Scientist: The target is a DUF982 domain-containing protein from the Rhizobium/Agrobacterium group: MPLNDVPWTLPVRIRLQCGLERTFTGAYDALDFLENEWPLRHGKRHERAVKTCRGVLNGIIPSTVAREAFVAACLEAGMPSVLAPWKGKPKTHPARPARLVAH

The starting nanobody, numbered sequentially rather than by an antibody scheme, is: DVQLQESGGGSVQAGGSLTLSCTASGLISKDNEMGWYRQAPGKERELIATIDSDGEALYKDSVQGRFIITRDNTGDNTKSTVTLQMNRLKPEDTAVYYCNTFFLDYPKVTWGQGTRVTVSS

Structure prediction before any mutation:
Amino acid sequence: MPLNDVPWTLPVRIRLQCGLERTFTGAYDALDFLENEWPLRHGKRHERAVKTCRGVLNGIIPSTVAREAFVAACLEAGMPSVLAPWKGKPKTHPARPARLVAH
Amino acid sequence: DVQLQESGGGSVQAGGSLTLSCTASGLISKDNEMGWYRQAPGKERELIATIDSDGEALYKDSVQGRFIITRDNTGDNTKSTVTLQMNRLKPEDTAVYYCNTFFLDYPKVTWGQGTRVTVSS
């Protein structure tokens, strides 16, 4: 089966309900979290994030849509995205498409 | 095609208020999410508030109680206006604020050009 797990240019860092931080790099690990580790409450944005992450893996939805849906779902569940803490040397290059994500 | 236009940015002293506006036109589907991100100098863009087509709003803790996101859809769903009322502004709210929208059944994320907010002590 083809797997279309294209890494997000900008990973998502989430503060979990337990207080620990976790980084998600694409639709595959996000979907695994959404389906297998999600808190008991499921909301509308959780459903949207599952659908869009599956769509990315099936090659019919751009990874950027799933990223935005995932961030919203995490916020709905009380797990907001957090800015990357500085932990020594940078883990990624500074090539972020921050303001120009319109495609 | 969807187009976004932000407005309302500017400079204000701490404790002040600003209202940002984002008008989306050319909407394809009613079932969409519209949100506000901000990006402070040297930092990653962060989602601070979002609102769906039913008017259900979510806020990041750092702005909860100070910022209010509201949404007004034009009757035929070809335009939506989202506002962000920002109260009791702090210097740490200084950033470029971006509006975005995305659809669950149409694979597109659209971003505005950004509007600058500066909060001085």

How does it sit?

Colleague: All structures and outcomes here are predictions, with no measurements behind them. The binder's acidic CDR1 and CDR2 face a basic helix: D31 and E33 form salt bridges with target R48, E33 also with R45, and D52 and D54 with K44. Binder L47 and L58 rest around target L75, while Y37, N100, F102 and W111 surround target E68.

Scientist: Take T50->W in CDR2 with N100->W and P107->I in CDR3. T50 grazes target R45 and L75, N100 hydrogen-bonds to E68, and P107 rests against P62. Where does this variant stand?

Colleague: Far behind the start in predicted binding, with no reliable placement. The tryptophans may crowd the interface, but no swap is isolated.

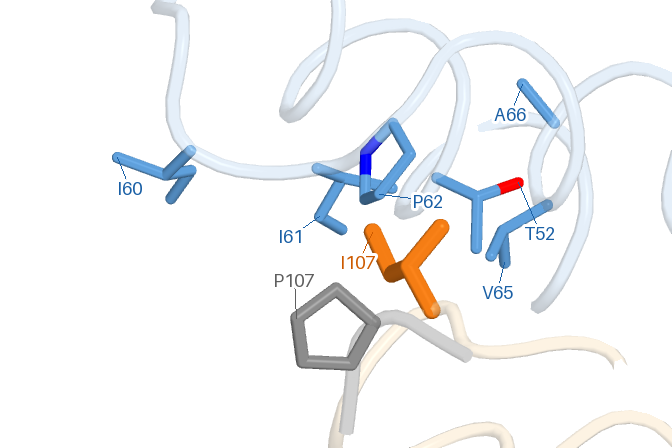
P107->I overlaid on the earlier pose near target I61, P62 and V65, with the old side chain gray, the new orange and target residues blue. These views use one predicted model apiece and draw its polar contacts as dashes; the text counts only contacts that most of the models share.

Scientist: In CDR3, F102 lies against target E68 and A69. Is F102->W tolerated without loss of affinity?

Colleague: Yes, predicted affinity even improves, so this becomes the template for further swaps. The binder shifts, and W102 keeps those partners while reaching target V65. Its larger ring probably covers the helix better.

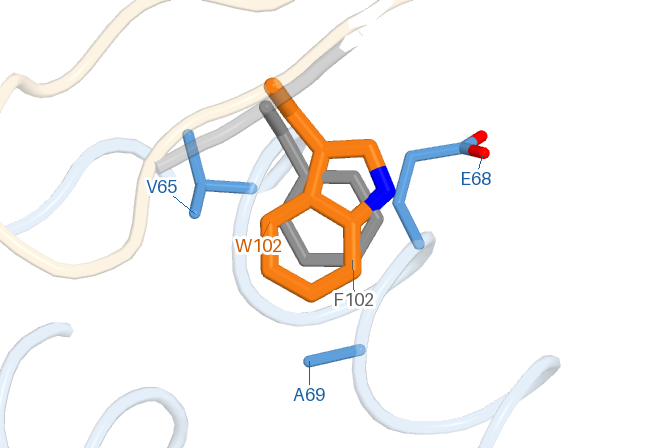
F102->W beside target V65, E68 and A69.

Scientist: Y106 in CDR3 has no lasting contact. Does Y106->S damage binding?

Colleague: No, modelled binding improves, and the template takes S106. Serine only brushes target P62 and V65, while binder E56 loses a salt bridge to target K44 and P107 loosens from P62. These contacts don't explain the gain.

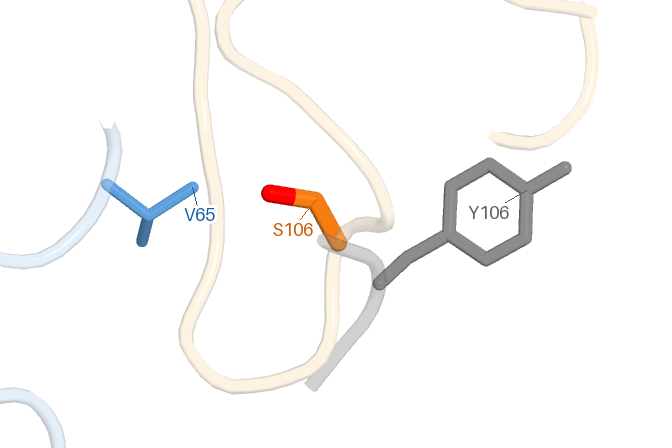
Y106->S beside target V65.

Scientist: E33 bridges target R45 and R48. Is E33->H harmful or helpful?

Colleague: Very harmful to the predicted complex. The binder sits differently, with H33 against target L75 and E76. Losing the negative charge probably releases it from the arginines.

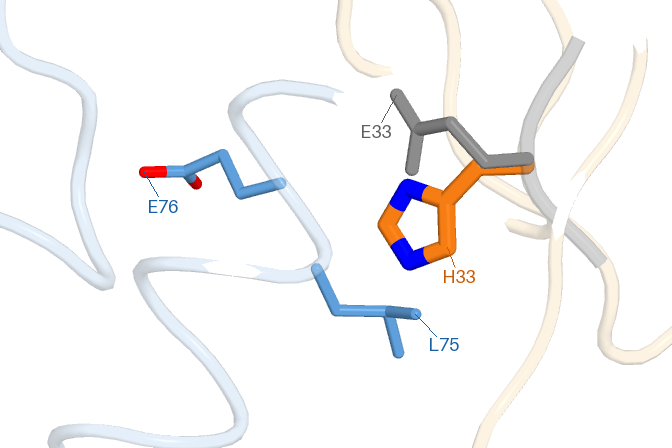
E33->H near target L75 and E76, with the old binder overlaid on the new pose.

Scientist: Does E33->D, keeping an acid facing those arginines, improve affinity?

Colleague: No, predicted affinity drops sharply. D33 pairs with target R48 but misses R45. Binder D52 loses its packing against target R45, and V109 against T64 and V65, despite new framework contacts. The shorter acid seems to lack reach in this template.

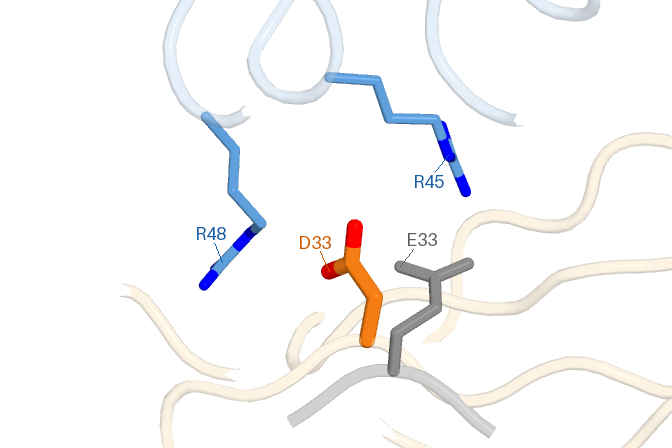
E33->D with target R45 and R48.

Scientist: In CDR3, L104 now leans on target K51, S106 brushes P62 and V65, and P107 grazes P62. Where does L104->R with S106->G and P107->E stand?

Colleague: Far behind the template, by prediction. The binder shifts, the new residues barely reach the target, and N100 loses its hydrogen bond to target E68. Arginine may be repelled by the basic helix, though the other swaps could contribute.

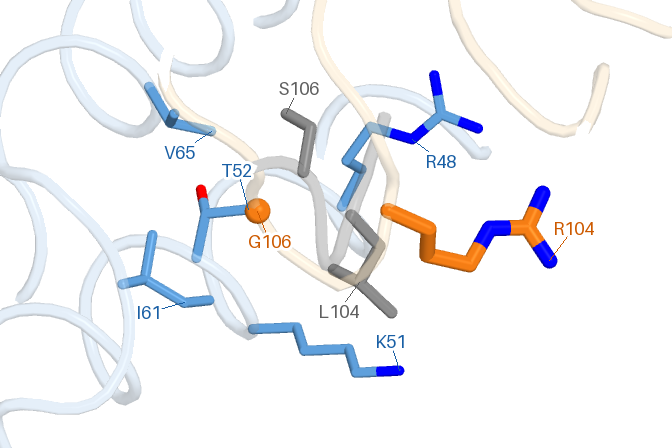
L104->R and S106->G near target R48, K51, I61 and V65.

Scientist: Is L104->D tolerated, replacing the leucine against target K51?

Colleague: Yes, with computed affinity about unchanged, so the template stays. D104 forms salt bridges with target R48 and K51. They may only repay the cost of stripping water from the charges.

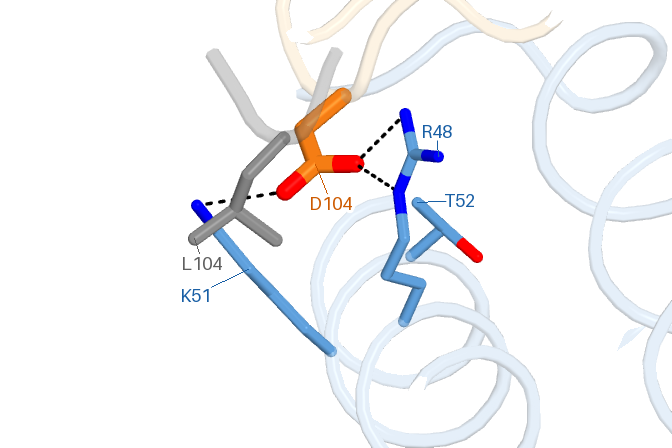
L104->D with target R48, K51 and T52.

Scientist: D31 now only grazes target R48, as Y59 in CDR2 does L75, and S106 does P62 and V65. Assess whether D31->V, Y59->N and S106->G together damage binding.

Colleague: They do; predicted binding suffers badly. In a different pose, V31 has no stable partner, N59 skims target E68, and G106 skims target I60. Lost charge or a looser loop could be responsible.

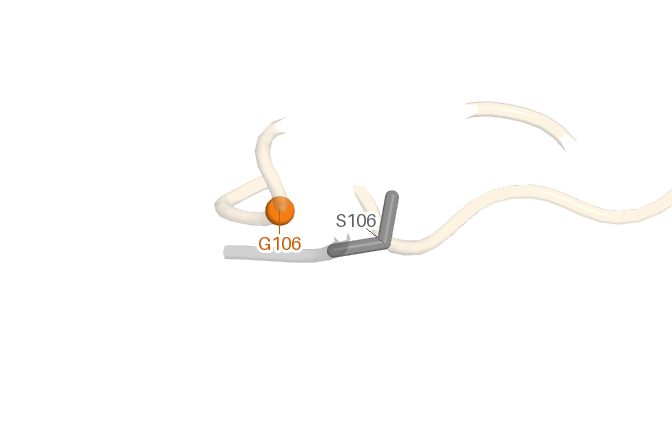
S106->G, with the old binder overlaid on the new pose and no target residue near enough to draw.

Scientist: E33 bridges target R45 and R48, E56 in CDR2 has a backbone hydrogen bond with R45, and W102 covers R48, E68 and A69. Is combining E33->T, E56->D and W102->F harmful or helpful?

Colleague: Very harmful in the prediction, which finds no convincing pose. Removing the charge at 33 and shrinking the ring at 102 plausibly both hurt, given the earlier single swaps.

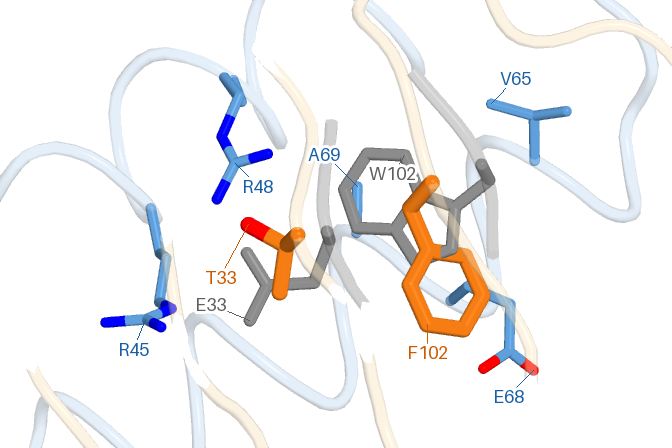
W102->F and E33->T overlaid on the earlier pose near target R45, R48, E68 and A69.

Scientist: D31 lies near target R48, while E56 hydrogen-bonds with R45 and N100 with E68. Do D31->R, E56->K and N100->R together improve affinity?

Colleague: No, expected affinity falls steeply, and no dependable pose emerges. Positive charges facing the basic helix probably repel it, and arginine may not fit at 100.

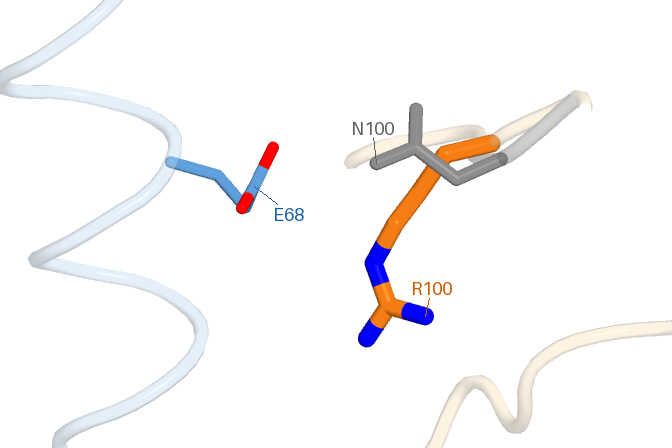
N100->R overlaid on the earlier pose beside target E68.

Scientist: S29 in CDR1 has no steady partner, E33 bridges target R45 and R48, and L104 leans on K51. Where does S29->F with E33->D and L104->D stand?

Colleague: Ahead in predicted binding, and all three enter the template. D33 and D104 both pair with target R48, and D104 also with K51. Binder D31 gains a backbone hydrogen bond to R48, though N100 loses its bond to target E68. F29 makes no lasting contact.

Alone, E33->D is very harmful and L104->D neutral, so context matters. The acids may cooperate around target R48, or F29 may reshape CDR1; no variant separates these possibilities.

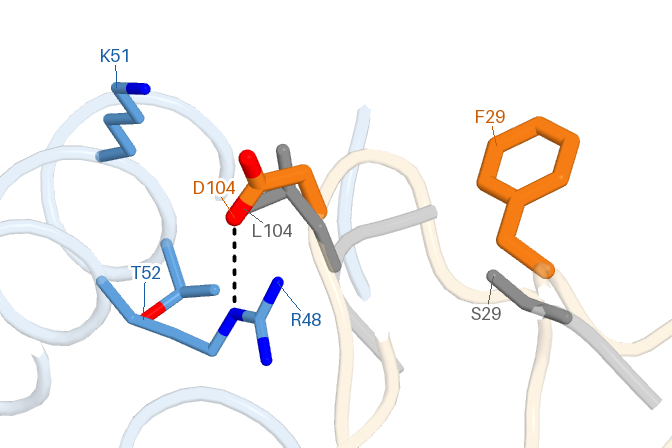
L104->D and S29->F with target R48, K51 and T52.

Scientist: F103 in CDR3 lightly touches target R48, T52 and V65. Is F103->L tolerated?

Colleague: No, predicted affinity falls. Leucine brushes the same residues, so the contacts offer no explanation. Perhaps the ring supports the loop's shape.

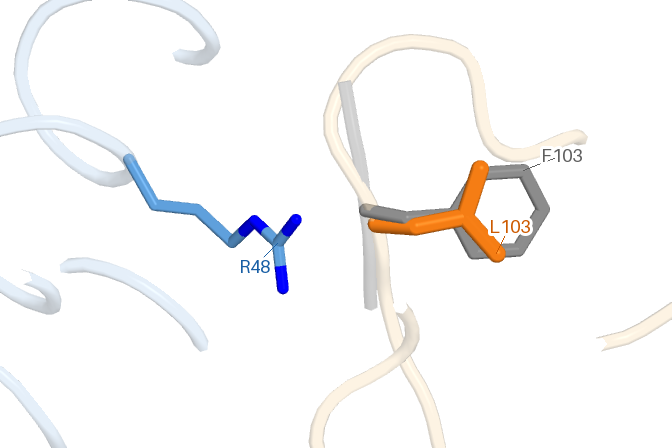
F103->L beside target R48.

Scientist: S53 in CDR2 hydrogen-bonds to target K44. Does S53->Y damage binding?

Colleague: It doesn't; modelled binding is stable, and the template keeps serine. Y53 finds no regular partner, while binder D33 settles against target R48 and K108 against P62. The hydrogen bond seems dispensable, perhaps because neighbouring acids already hold that lysine.

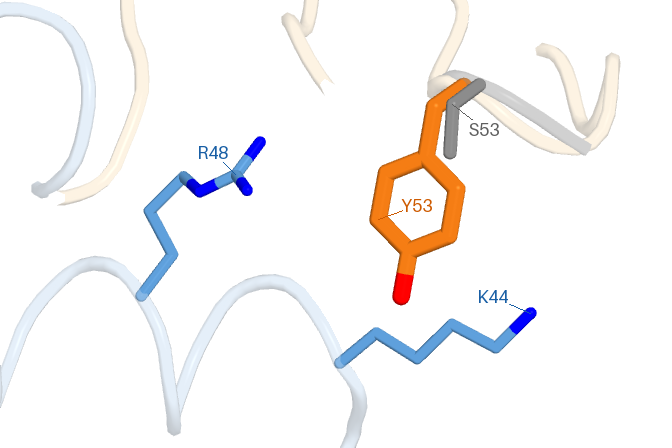
S53->Y near target K44 and R48.

Scientist: D31 now has a salt bridge and backbone hydrogen bond with target R48, D52 pairs with K44, and L58 in CDR2 nestles among R45, L75 and E76. Is combining D31->Q, D52->E and L58->Y harmful or helpful?

Colleague: Very harmful by prediction, leaving no trustworthy placement. A lost charge, a longer acid or a bulky ring could each upset the fit.

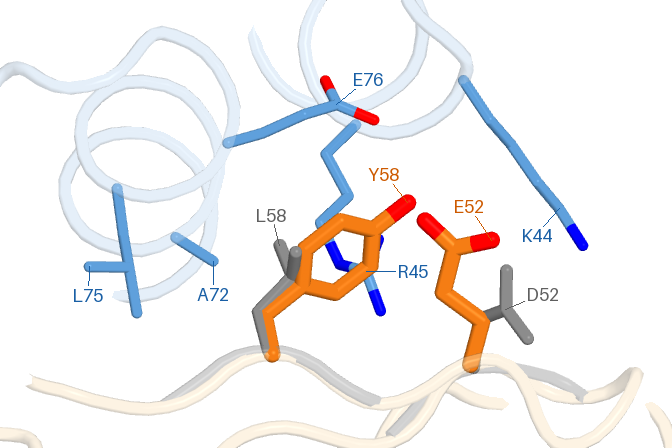
L58->Y and D52->E overlaid on the earlier pose near target K44, R45, L75 and E76.

Scientist: S106 now rests against target V65. Does S106->D improve affinity?

Colleague: No, computed affinity drops. Aspartate leaves V65 and only skims target I60 and P62. A charge probably suits this nonpolar patch poorly.

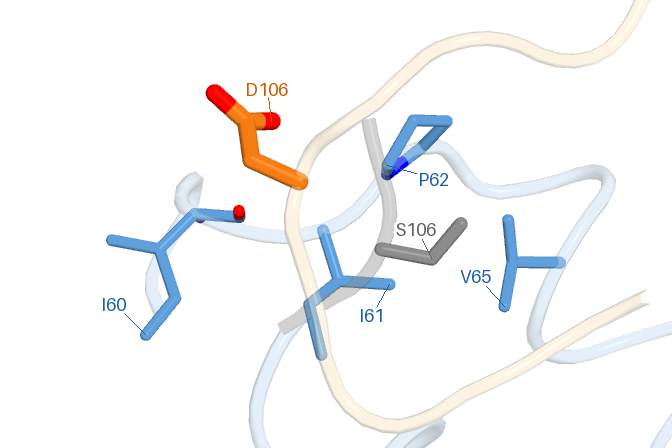
S106->D near target I60, I61, P62 and V65.

Scientist: D54 pairs with target K44, L58 touches R45, L75 and E76, and S106 meets V65. Where does D54->E with L58->I and S106->M stand?

Colleague: Behind the template in predicted binding. I58 keeps leucine's partners, but E54 barely reaches target K44, M106 only brushes P62 and V65, and binder K60 loses a hydrogen bond to target S81. The lost salt bridge may matter, though it isn't isolated.

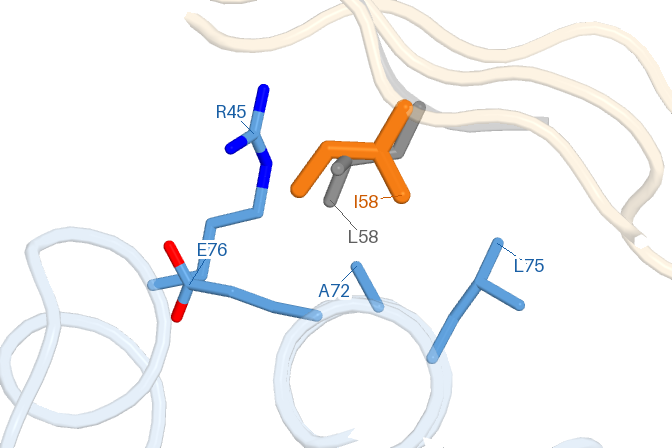
L58->I among target R45, A72, L75 and E76.

Scientist: Which design is best overall?

Colleague: The one carrying S29->F, E33->D, F102->W, L104->D and Y106->S, predicted to bind far better than the start, with a confidently modelled interface: DVQLQESGGGSVQAGGSLTLSCTASGLIFKDNDMGWYRQAPGKERELIATIDSDGEALYKDSVQGRFIITRDNTGDNTKSTVTLQMNRLKPEDTAVYYCNTWFDDSPKVTWGQGTRVTVSS

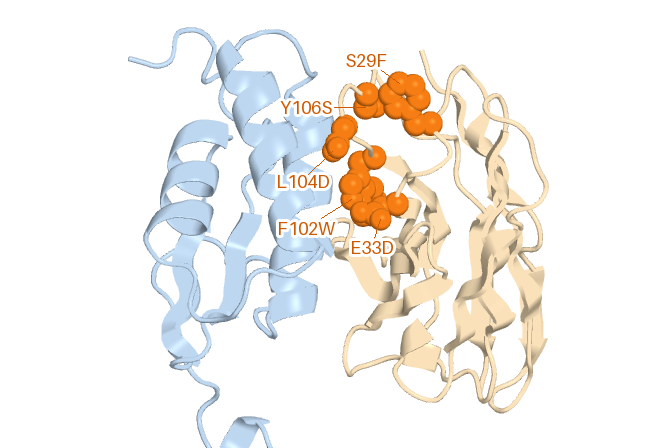
The final complex, with the target pale blue, the binder pale orange and side chains that differ from the start as orange spheres.

Scientist: What does this target want from a binder?

Colleague: The predictions favor acids along its basic helix: binder D31, D33 and D104 around target R48, D104 also at K51, and D52 and D54 at K44. Length matters at 33, where aspartate succeeds only alongside F29 and D104.

They also favor tryptophan at binder 102 over the helix bearing target E68 and A69, phenylalanine at 103, and small, neutral serine at 106 beside target V65. The best design retains L47 against target V71 and A72, L58 against L75, and Y37 and W111 against E68, though none is swapped alone.

They argue against removing the acid at 33 or adding one at 106. Less certainly, because those swaps come in groups, they disfavor positive charges facing the basic helix and bulky side chains at binder 50, 58 and 100.